Designing a nanobody against a Bacteroidales winged helix-turn-helix protein

The surface this nanobody covers is mostly helical. It runs along a helix near the start of the target chain and takes in part of a later helix and a few loop residues, mixing hydrophobic side chains with charged ones. The target is a winged helix-turn-helix domain-containing protein from Bacteroidales.

Target sequence: MMDREVIGLNAGLVWNALNNSEEKLTLKGLKKVTKLKDKELYAAIGWLSREDKISIEEVEGGDLLIGLI

Starting nanobody sequence: EVQLVESGGGLVQPGGSLRLSCAASGRTFSDMVMAWYRQAPGKGRELVAGIFTDGRTYYADSVKGRFTISRDNAKNTLYLQMNSLRPEDTAVYYCVAVEGSAFGRGAAYYGEGAYWGQGTLVTVSS

In silico complex, binder last:
Amino acid sequence: MMDREVIGLNAGLVWNALNNSEEKLTLKGLKKVTKLKDKELYAAIGWLSREDKISIEEVEGGDLLIGLI
Amino acid sequence: EVQLVESGGGLVQPGGSLRLSCAASGRTFSDMVMAWYRQAPGKGRELVAGIFTDGRTYYADSVKGRFTISRDNAKNTLYLQMNSLRPEDTAVYYCVAVEGSAFGRGAAYYGEGAYWGQGTLVTVSS
Repeated sequence: MMDREVIGLNAGLVWNALNNSEEKLTLKGLKKVTKLKDKELYAAIGWLSREDKISIEEVEGGDLLIGLI
Repeated sequence: EVQLVESGGGLVQPGGSLRLSCAASGRTFSDMVMAWYRQAPGKGRELVAGIFTDGRTYYADSVKGRFTISRDNAKNTLYLQMNSLRPEDTAVYYCVAVEGSAFGRGAAYYGEGAYWGQGTLVTVSS
């Protein structure tokens, strides 16, 4: 069951993927690196966004580009 | 105010086993989410396994079925049993703790508010 502790762990996975990357990652890229399912990934991104830890940009083709602030 | 000390690392042949320990002090262990991270030379950090306050576990696909995370709250100790070791498992292994209540602040897993040990080296080689 996805609860606060699971979402927090997933947020850590996403943050670590961004921190280990030399460049910003798309949602597709994050999904590949973290192996999170859509629900898990979006909840983790919401968590990080609420804490002002990430930037979110829309790019051509409708994907999102995510980076560390 | 939480101190984490890892032990149990060493040199082991491929196919071998090691058991890592992480002794925690300073705070109540049972209210912490605990994890093992590793960092191979020239690579970024990788979450290996985690254990939540209610005992649920997480494993990276690369170690699933070979590694087992466990905790003994009475001894304030986190364990990682590593079986069927491969050269790719060579890394410094870090114990990480996050207060369960600190997840509400959101900072804990990405380096702020998390407690990290100094690491223990595991080398898997012939």

Every structure and binding effect described here is computed rather than measured. Residues are numbered sequentially along each chain, not by an antibody scheme, and CDR1, CDR2 and CDR3 are the binder's variable loops. Each trial alters the best design so far and is compared with it.

Trial 1. Is binding gained or reduced when the binder takes Val33 to Thr in CDR1 and Phe103 to Tyr in CDR3? Result: Reduced, according to the prediction. Val33 originally rests against target Glu5, and Phe103 against target Arg4 and Trp47. The variant cannot be placed reliably on the target, so its contacts are unknown. Each substitution brings a hydroxyl to a nonpolar side chain, which may disturb packing, but neither can be blamed alone. The starting design stays.

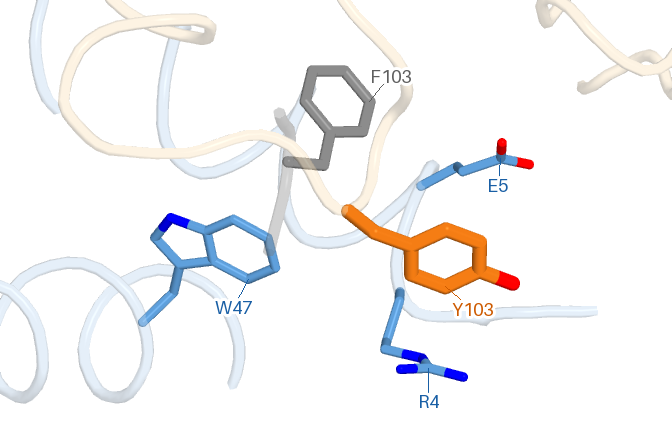
Phe103 to Tyr is shown with target Arg4, Glu5 and Trp47, with the old side chain gray, the new one orange and the target residues blue. Only one of the repeated predictions is pictured each time, with dashes for its possible hydrogen bonds; the text goes by what most predictions agree on, which may be fewer bonds.

Trial 2. Does the variant with Tyr109 to Phe in CDR3 bind more tightly than the best design so far? Result: Yes, it is predicted to bind more tightly. The tyrosine lies over target Gly8 and Gly12, whereas the phenylalanine meets target Leu9. Without its hydroxyl, the ring plausibly settles more easily against that hydrophobic side chain. Next door, binder Tyr110 shifts its hydrogen bond from target Glu51 to target Trp47. Phe109 is carried forward.

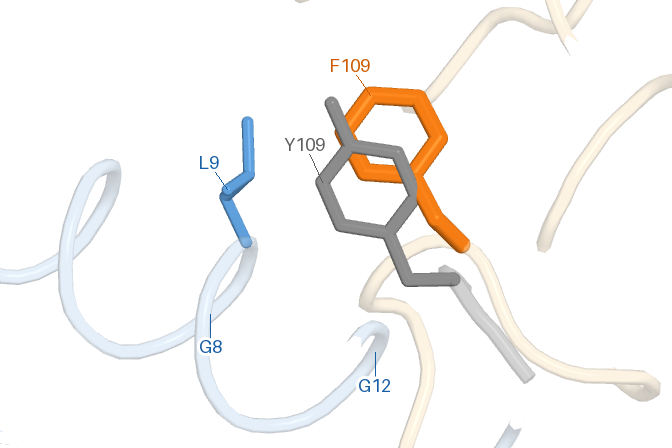
Tyr109 to Phe is shown with target Gly8, Leu9 and Gly12.

Trial 3. Is binding diminished with Tyr58 to His in CDR2 and Gly100 to Ser in CDR3? Result: No; predicted binding is enhanced. His58 keeps the tyrosine's contact with target Leu9 but gives up Leu13. Where Gly100 only grazes target Glu5, Ser100 hydrogen-bonds to it and also makes a backbone hydrogen bond with target Arg4. These polar contacts are a plausible source of the gain, although the substitutions are not tested separately. Both are carried forward.

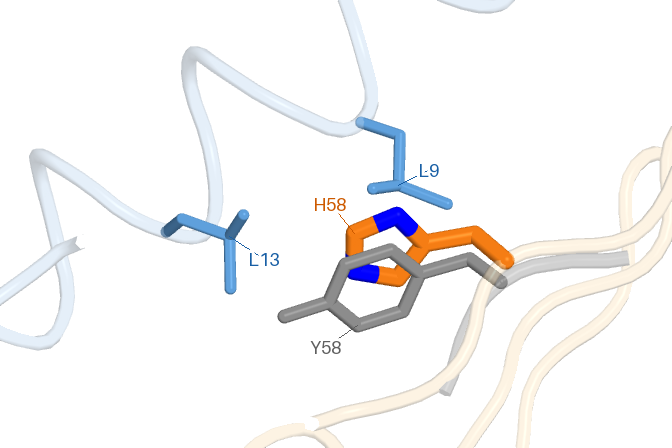
Tyr58 to His is shown with target Leu9 and Leu13.

Trial 4. Is binding gained or reduced with Ser101 to Glu in CDR3? Result: Reduced, in the model. A glutamate might seem a natural partner for target Arg4, but like the serine it only brushes that residue and forms no salt bridge. Meanwhile binder Ser100 loses its backbone hydrogen bond to Arg4, suggesting that the loop is disturbed for no return. Ser101 stays.

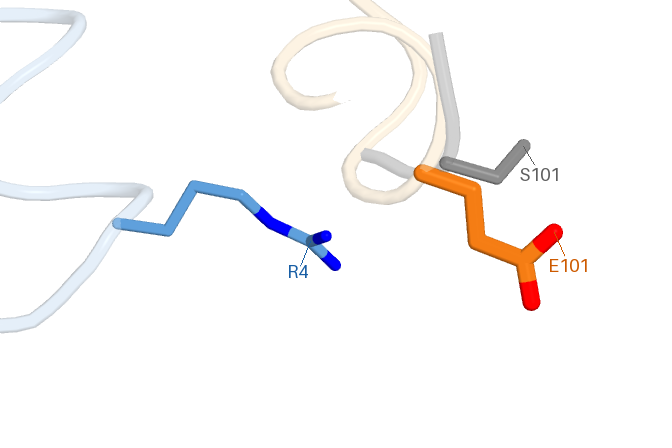
Ser101 to Glu is shown with target Arg4.

Trial 5. Does the binder hold the target more tightly with Arg56 to His in CDR2? Result: No; predicted binding is far weaker. Arg56 forms a salt bridge with target Asp3 and a hydrogen bond to the backbone of target Met1. The variant yields no trustworthy arrangement of the complex. Histidine is shorter and mostly uncharged, so it probably cannot take over these jobs. Arg56 stays.

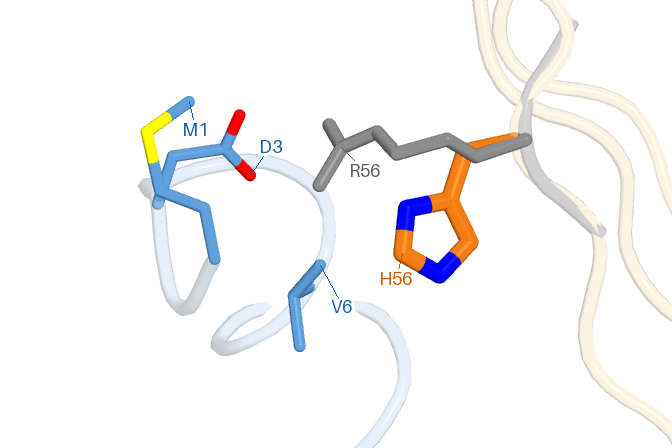
Arg56 to His is shown with target Met1, Asp3 and Val6, with the variant laid onto the earlier design's pose.

Trial 6. Is binding diminished with Thr53 to Lys in the binder's CDR2? Result: Yes, it is predicted to be greatly diminished. Thr53 fits against target Glu5 and holds it through backbone and side-chain hydrogen bonds. The lysine hardly meets Glu5, and binder Ser100 loses its backbone hydrogen bond to target Arg4. An opposite charge on a long, flexible side chain seems a poor replacement for a well-placed hydroxyl. Thr53 stays.

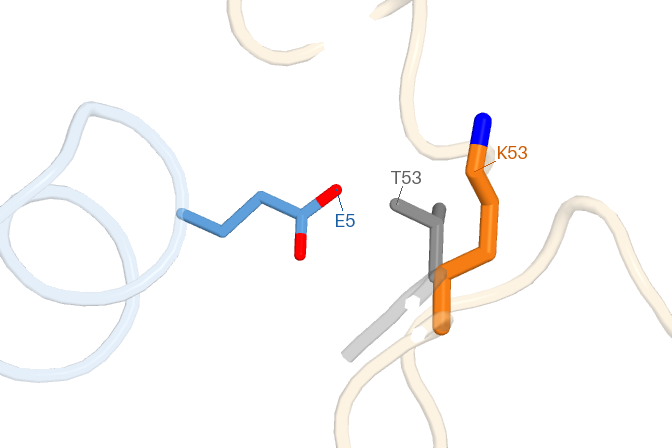
Binder Thr53 to Lys is shown with target Glu5.

Trial 7. Is binding gained or reduced with Thr53 to His? Result: Sharply reduced, as computed. Histidine still lies against target Glu5 and hydrogen-bonds to it, and binder Ala108 gains contact with target Gly8. However, the backbone hydrogen bond to Glu5 disappears, as it does with lysine. That shared loss suggests the position needs a small residue that allows a close approach. Thr53 is kept.

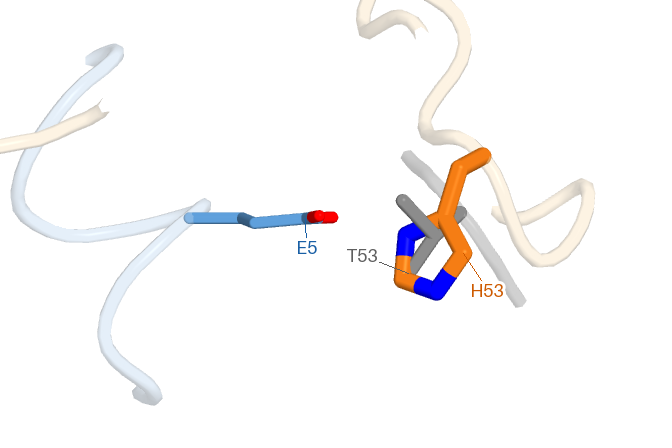
Thr53 to His is shown with target Glu5.

Trial 8. Does the variant with Tyr110 to Leu in CDR3 bind more tightly than the best design so far? Result: No; modelled binding is far weaker. Tyr110 spans target Ala11, Gly12, Trp15, Leu48 and Lys53 and hydrogen-bonds to target Trp47. Leucine reaches only target Trp15 and Asn16. Binder Phe103 trades target Trp47 for Leu9, while binder Arg45 and Ser100 gain hydrogen bonds to target Asn16 and Arg4, respectively. These gains apparently cannot replace a broad ring that bridges the helices. Tyr110 stays.

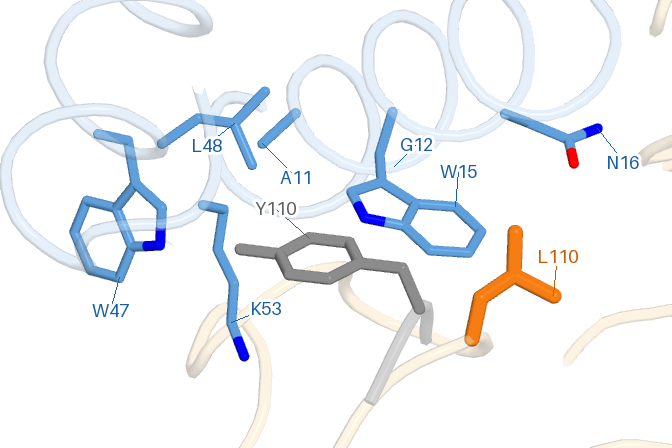
Tyr110 to Leu is shown with target Ala11, Gly12, Trp15, Asn16, Trp47, Leu48 and Lys53.

Trial 9. Is binding diminished with His58 to Trp and Tyr110 to Met? Result: Yes, the prediction has it diminished. Trp58 covers target Leu13 as well as Leu9, but of the tyrosine's partners Met110 retains only target Trp15. Contacts elsewhere shift as they do with Leu110. The setback is smaller than in trial 8, though either substitution could account for the difference. Neither is kept.

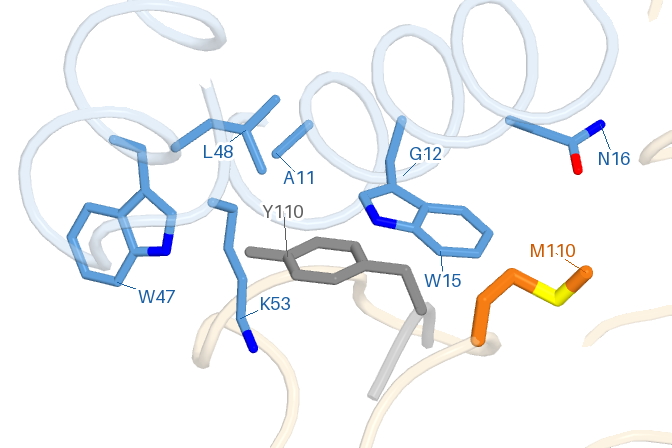
Tyr110 to Met is shown with target Ala11, Gly12, Trp15, Asn16, Trp47, Leu48 and Lys53.

Trial 10. Is binding gained or reduced with Phe52 to His in CDR2? Result: Predicted binding is greatly reduced. Phe52 lies across target Glu5, Val6 and Leu9, and the histidine variant has no dependable placement. A smaller, more polar ring is probably a poor match for the nonpolar surface formed by the valine and leucine. Phe52 stays.

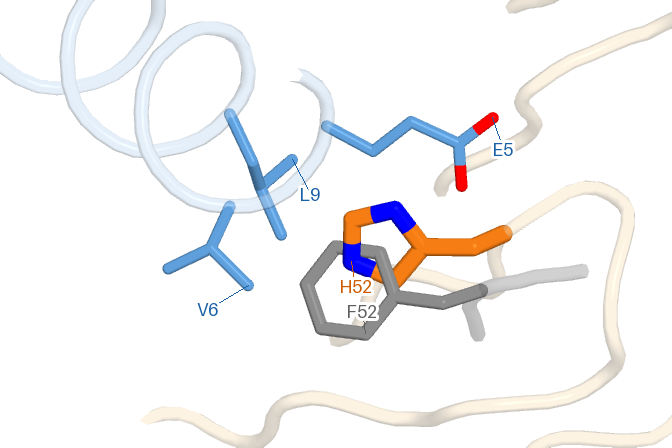
Phe52 to His is shown with target Glu5, Val6 and Leu9.

Trial 11. Does the binder attach more tightly with His58 to Tyr and Ser100 to Ala? Result: No; computed binding is far weaker. Tyr58 regains target Leu13 alongside Leu9. Ala100 merely skims target Arg4 and Glu5, without the serine's hydrogen bonds. Together with trial 3, this suggests that those bonds matter more than covering Leu13, but the positions again change together. His58 and Ser100 stay.

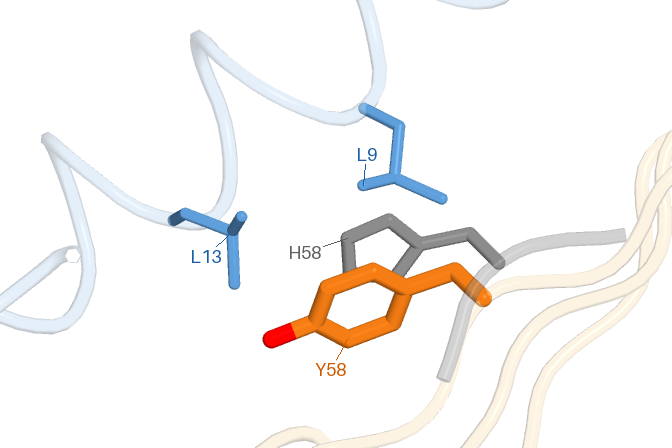
His58 to Tyr is shown with target Leu9 and Leu13.

Trial 12. Is binding diminished with Gly50 to Thr in CDR2? Result: Yes, severely so in the prediction. Glycine has only glancing contact with target Leu9, while threonine presses against it. Elsewhere, binder Tyr110 loses its hydrogen bond to target Trp47. Since binder side chains already surround Leu9, a branched addition may crowd the site and shift the fit. Gly50 stays.

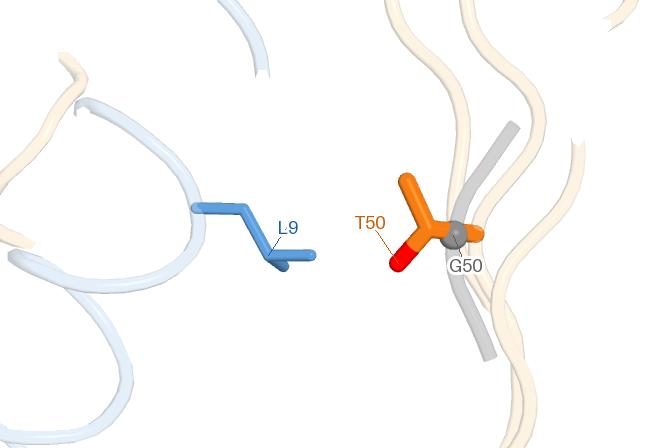
Gly50 to Thr is shown with target Leu9.

Trial 13. Is binding gained or reduced with Phe103 to Leu in CDR3? Result: Gained, according to the model. At this stage Phe103 sits against target Glu5, Gly8 and Trp47 and makes a backbone hydrogen bond with target Arg4. Leucine preserves all of this, and binder Asp61, in the framework, gains packing against target Lys35. The smaller hydrophobic side chain may fit more comfortably, but the contacts do not clearly explain the gain. Leu103 is carried forward.

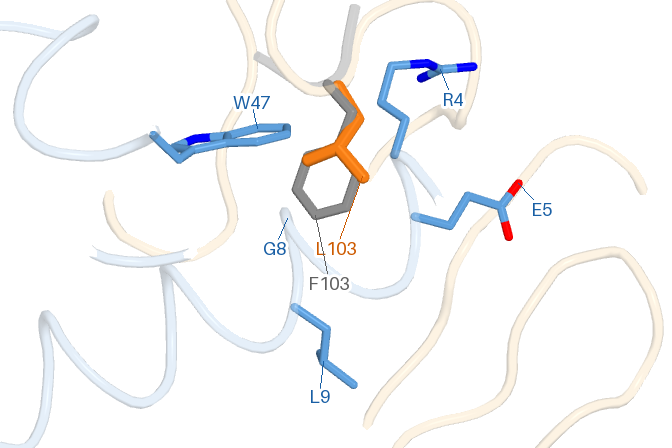
Phe103 to Leu is shown with target Arg4, Glu5, Gly8, Leu9 and Trp47.

Trial 14. Does the variant with Val33 to His in CDR1 bind more tightly than the best design so far? Result: No; binding is expected to be far weaker. Histidine touches target Glu5 as valine does, but binder Thr53 loses its packing and hydrogen bonds there, perhaps displaced by the larger ring. Binder Arg56 gains a salt bridge with Glu5 and binder Tyr110 gains contact with target Gly12, apparently too little to compensate. Val33 stays.

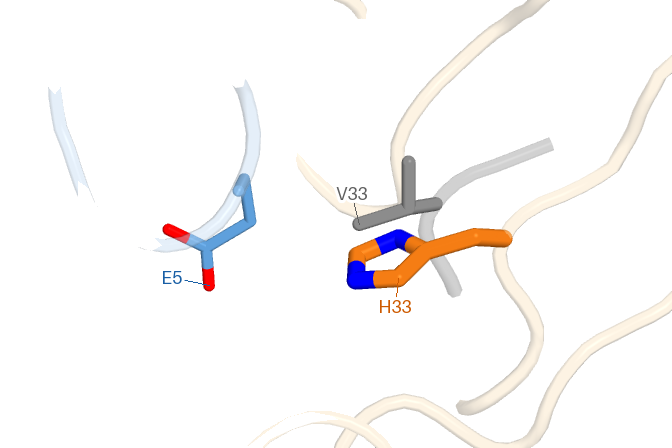
Val33 to His is shown with target Glu5.

Trial 15. Is binding diminished with Phe52 to Ile and Ser100 to Lys? Result: Yes, predicted binding falls steeply. Beforehand, Phe52 covers target Glu5, Val6 and Leu9, and Ser100 hydrogen-bonds to target Arg4 and Glu5. The variant's position is too uncertain to assign contacts. Losing the flat ring, forcing a long side chain into a small residue's place, or both could be responsible. Neither substitution is kept.

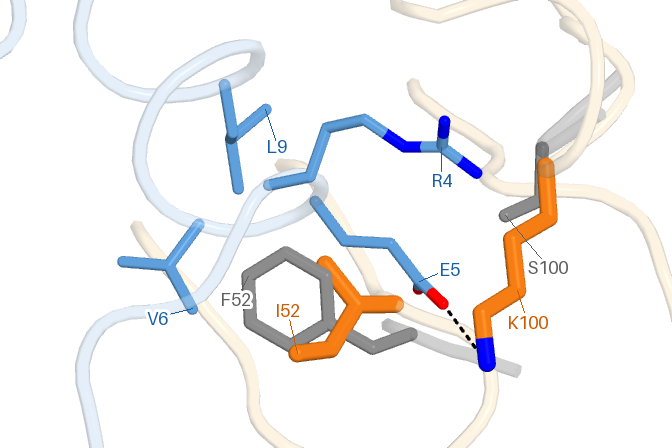
Phe52 to Ile and Ser100 to Lys are shown with target Arg4, Glu5, Val6 and Leu9.

Trial 16. Is binding gained or reduced with Arg56 to Leu? Result: Greatly reduced, in the model. Leucine's side chain can supply neither the salt bridge to target Asp3 nor the hydrogen bond to the backbone of target Met1. As with histidine, no reliable complex emerges, which supports a need for arginine's charge and reach. Arg56 is kept.

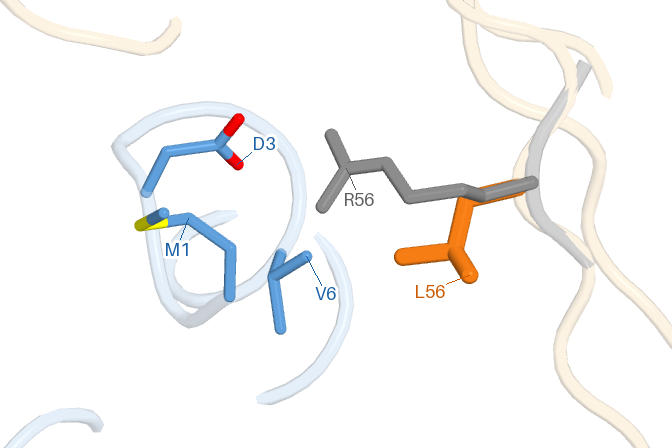
Arg56 to Leu is shown with target Met1, Asp3 and Val6, with the variant laid onto the earlier design's pose.

Trial 17. Does the binder hold the target more tightly with Phe52 to Ile and Tyr110 to Met? Result: No; predicted binding is far weaker. Ile52 keeps target Glu5 but loses Val6 and Leu9. Met110 leaves the tyrosine's site around target Trp15 and Trp47, instead touching target Leu9 and forming a backbone-to-backbone hydrogen bond with target Gly8. Binder Leu103 loses Gly8, binder Phe109 loses Leu9, and binder Asp54 approaches the like charge of target Asp3. Despite new hydrogen bonds from binder Ser100 and Ala108, the interface seems to rearrange unfavorably, and the cost cannot be divided between the substitutions. Neither is kept.

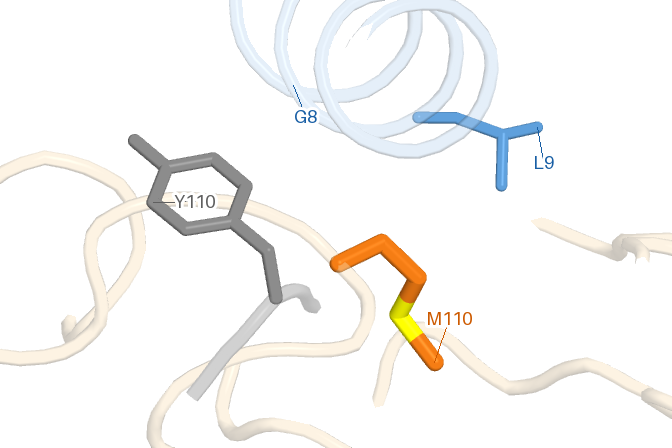
Tyr110 to Met is shown with target Gly8 and Leu9, with the old binder laid onto the new pose.

The best design in this series carries Tyr58 to His, Gly100 to Ser, Phe103 to Leu and Tyr109 to Phe. It ranks far above the start in predicted binding, and its interface is modelled with confidence.

Final nanobody sequence: EVQLVESGGGLVQPGGSLRLSCAASGRTFSDMVMAWYRQAPGKGRELVAGIFTDGRTHYADSVKGRFTISRDNAKNTLYLQMNSLRPEDTAVYYCVAVESSALGRGAAFYGEGAYWGQGTLVTVSS

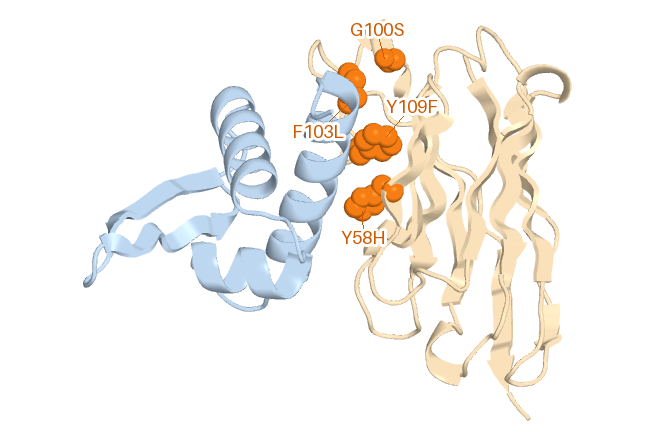
The whole final complex is shown with the target pale blue, the binder pale orange and the side chains that differ from the start as orange spheres.

What does this target want from a binder? Near the start of the target chain, the predictions favor precisely placed polar groups. A long, positive arginine at binder position 56 reaches target Met1 and Asp3. Small hydroxyl-bearing residues, binder Thr53 and Ser100, hydrogen-bond to target Glu5, with a compact binder Val33 alongside. The support for Ser100 comes only in combination with His58.

Along the helices, the predictions favor hydrophobic side chains of suitable shape. Phenylalanines at binder positions 52 and 109 join binder Leu47 and His58 around target Leu9, while binder Gly50 leaves room. Leucine is preferred at binder position 103, against target Gly8 and Trp47. Tyrosine is preferred at 110, where it spans target Ala11, Trp15, Leu48 and Lys53 and hydrogen-bonds to target Trp47.

The predictions disfavor added bulk at binder positions 33, 50 and 53, glutamate at 101, and the tested replacements for Arg56, Phe52 and Tyr110. They also advise caution about adding a contact or an opposite charge if doing so costs hydrogen bonds the interface already has.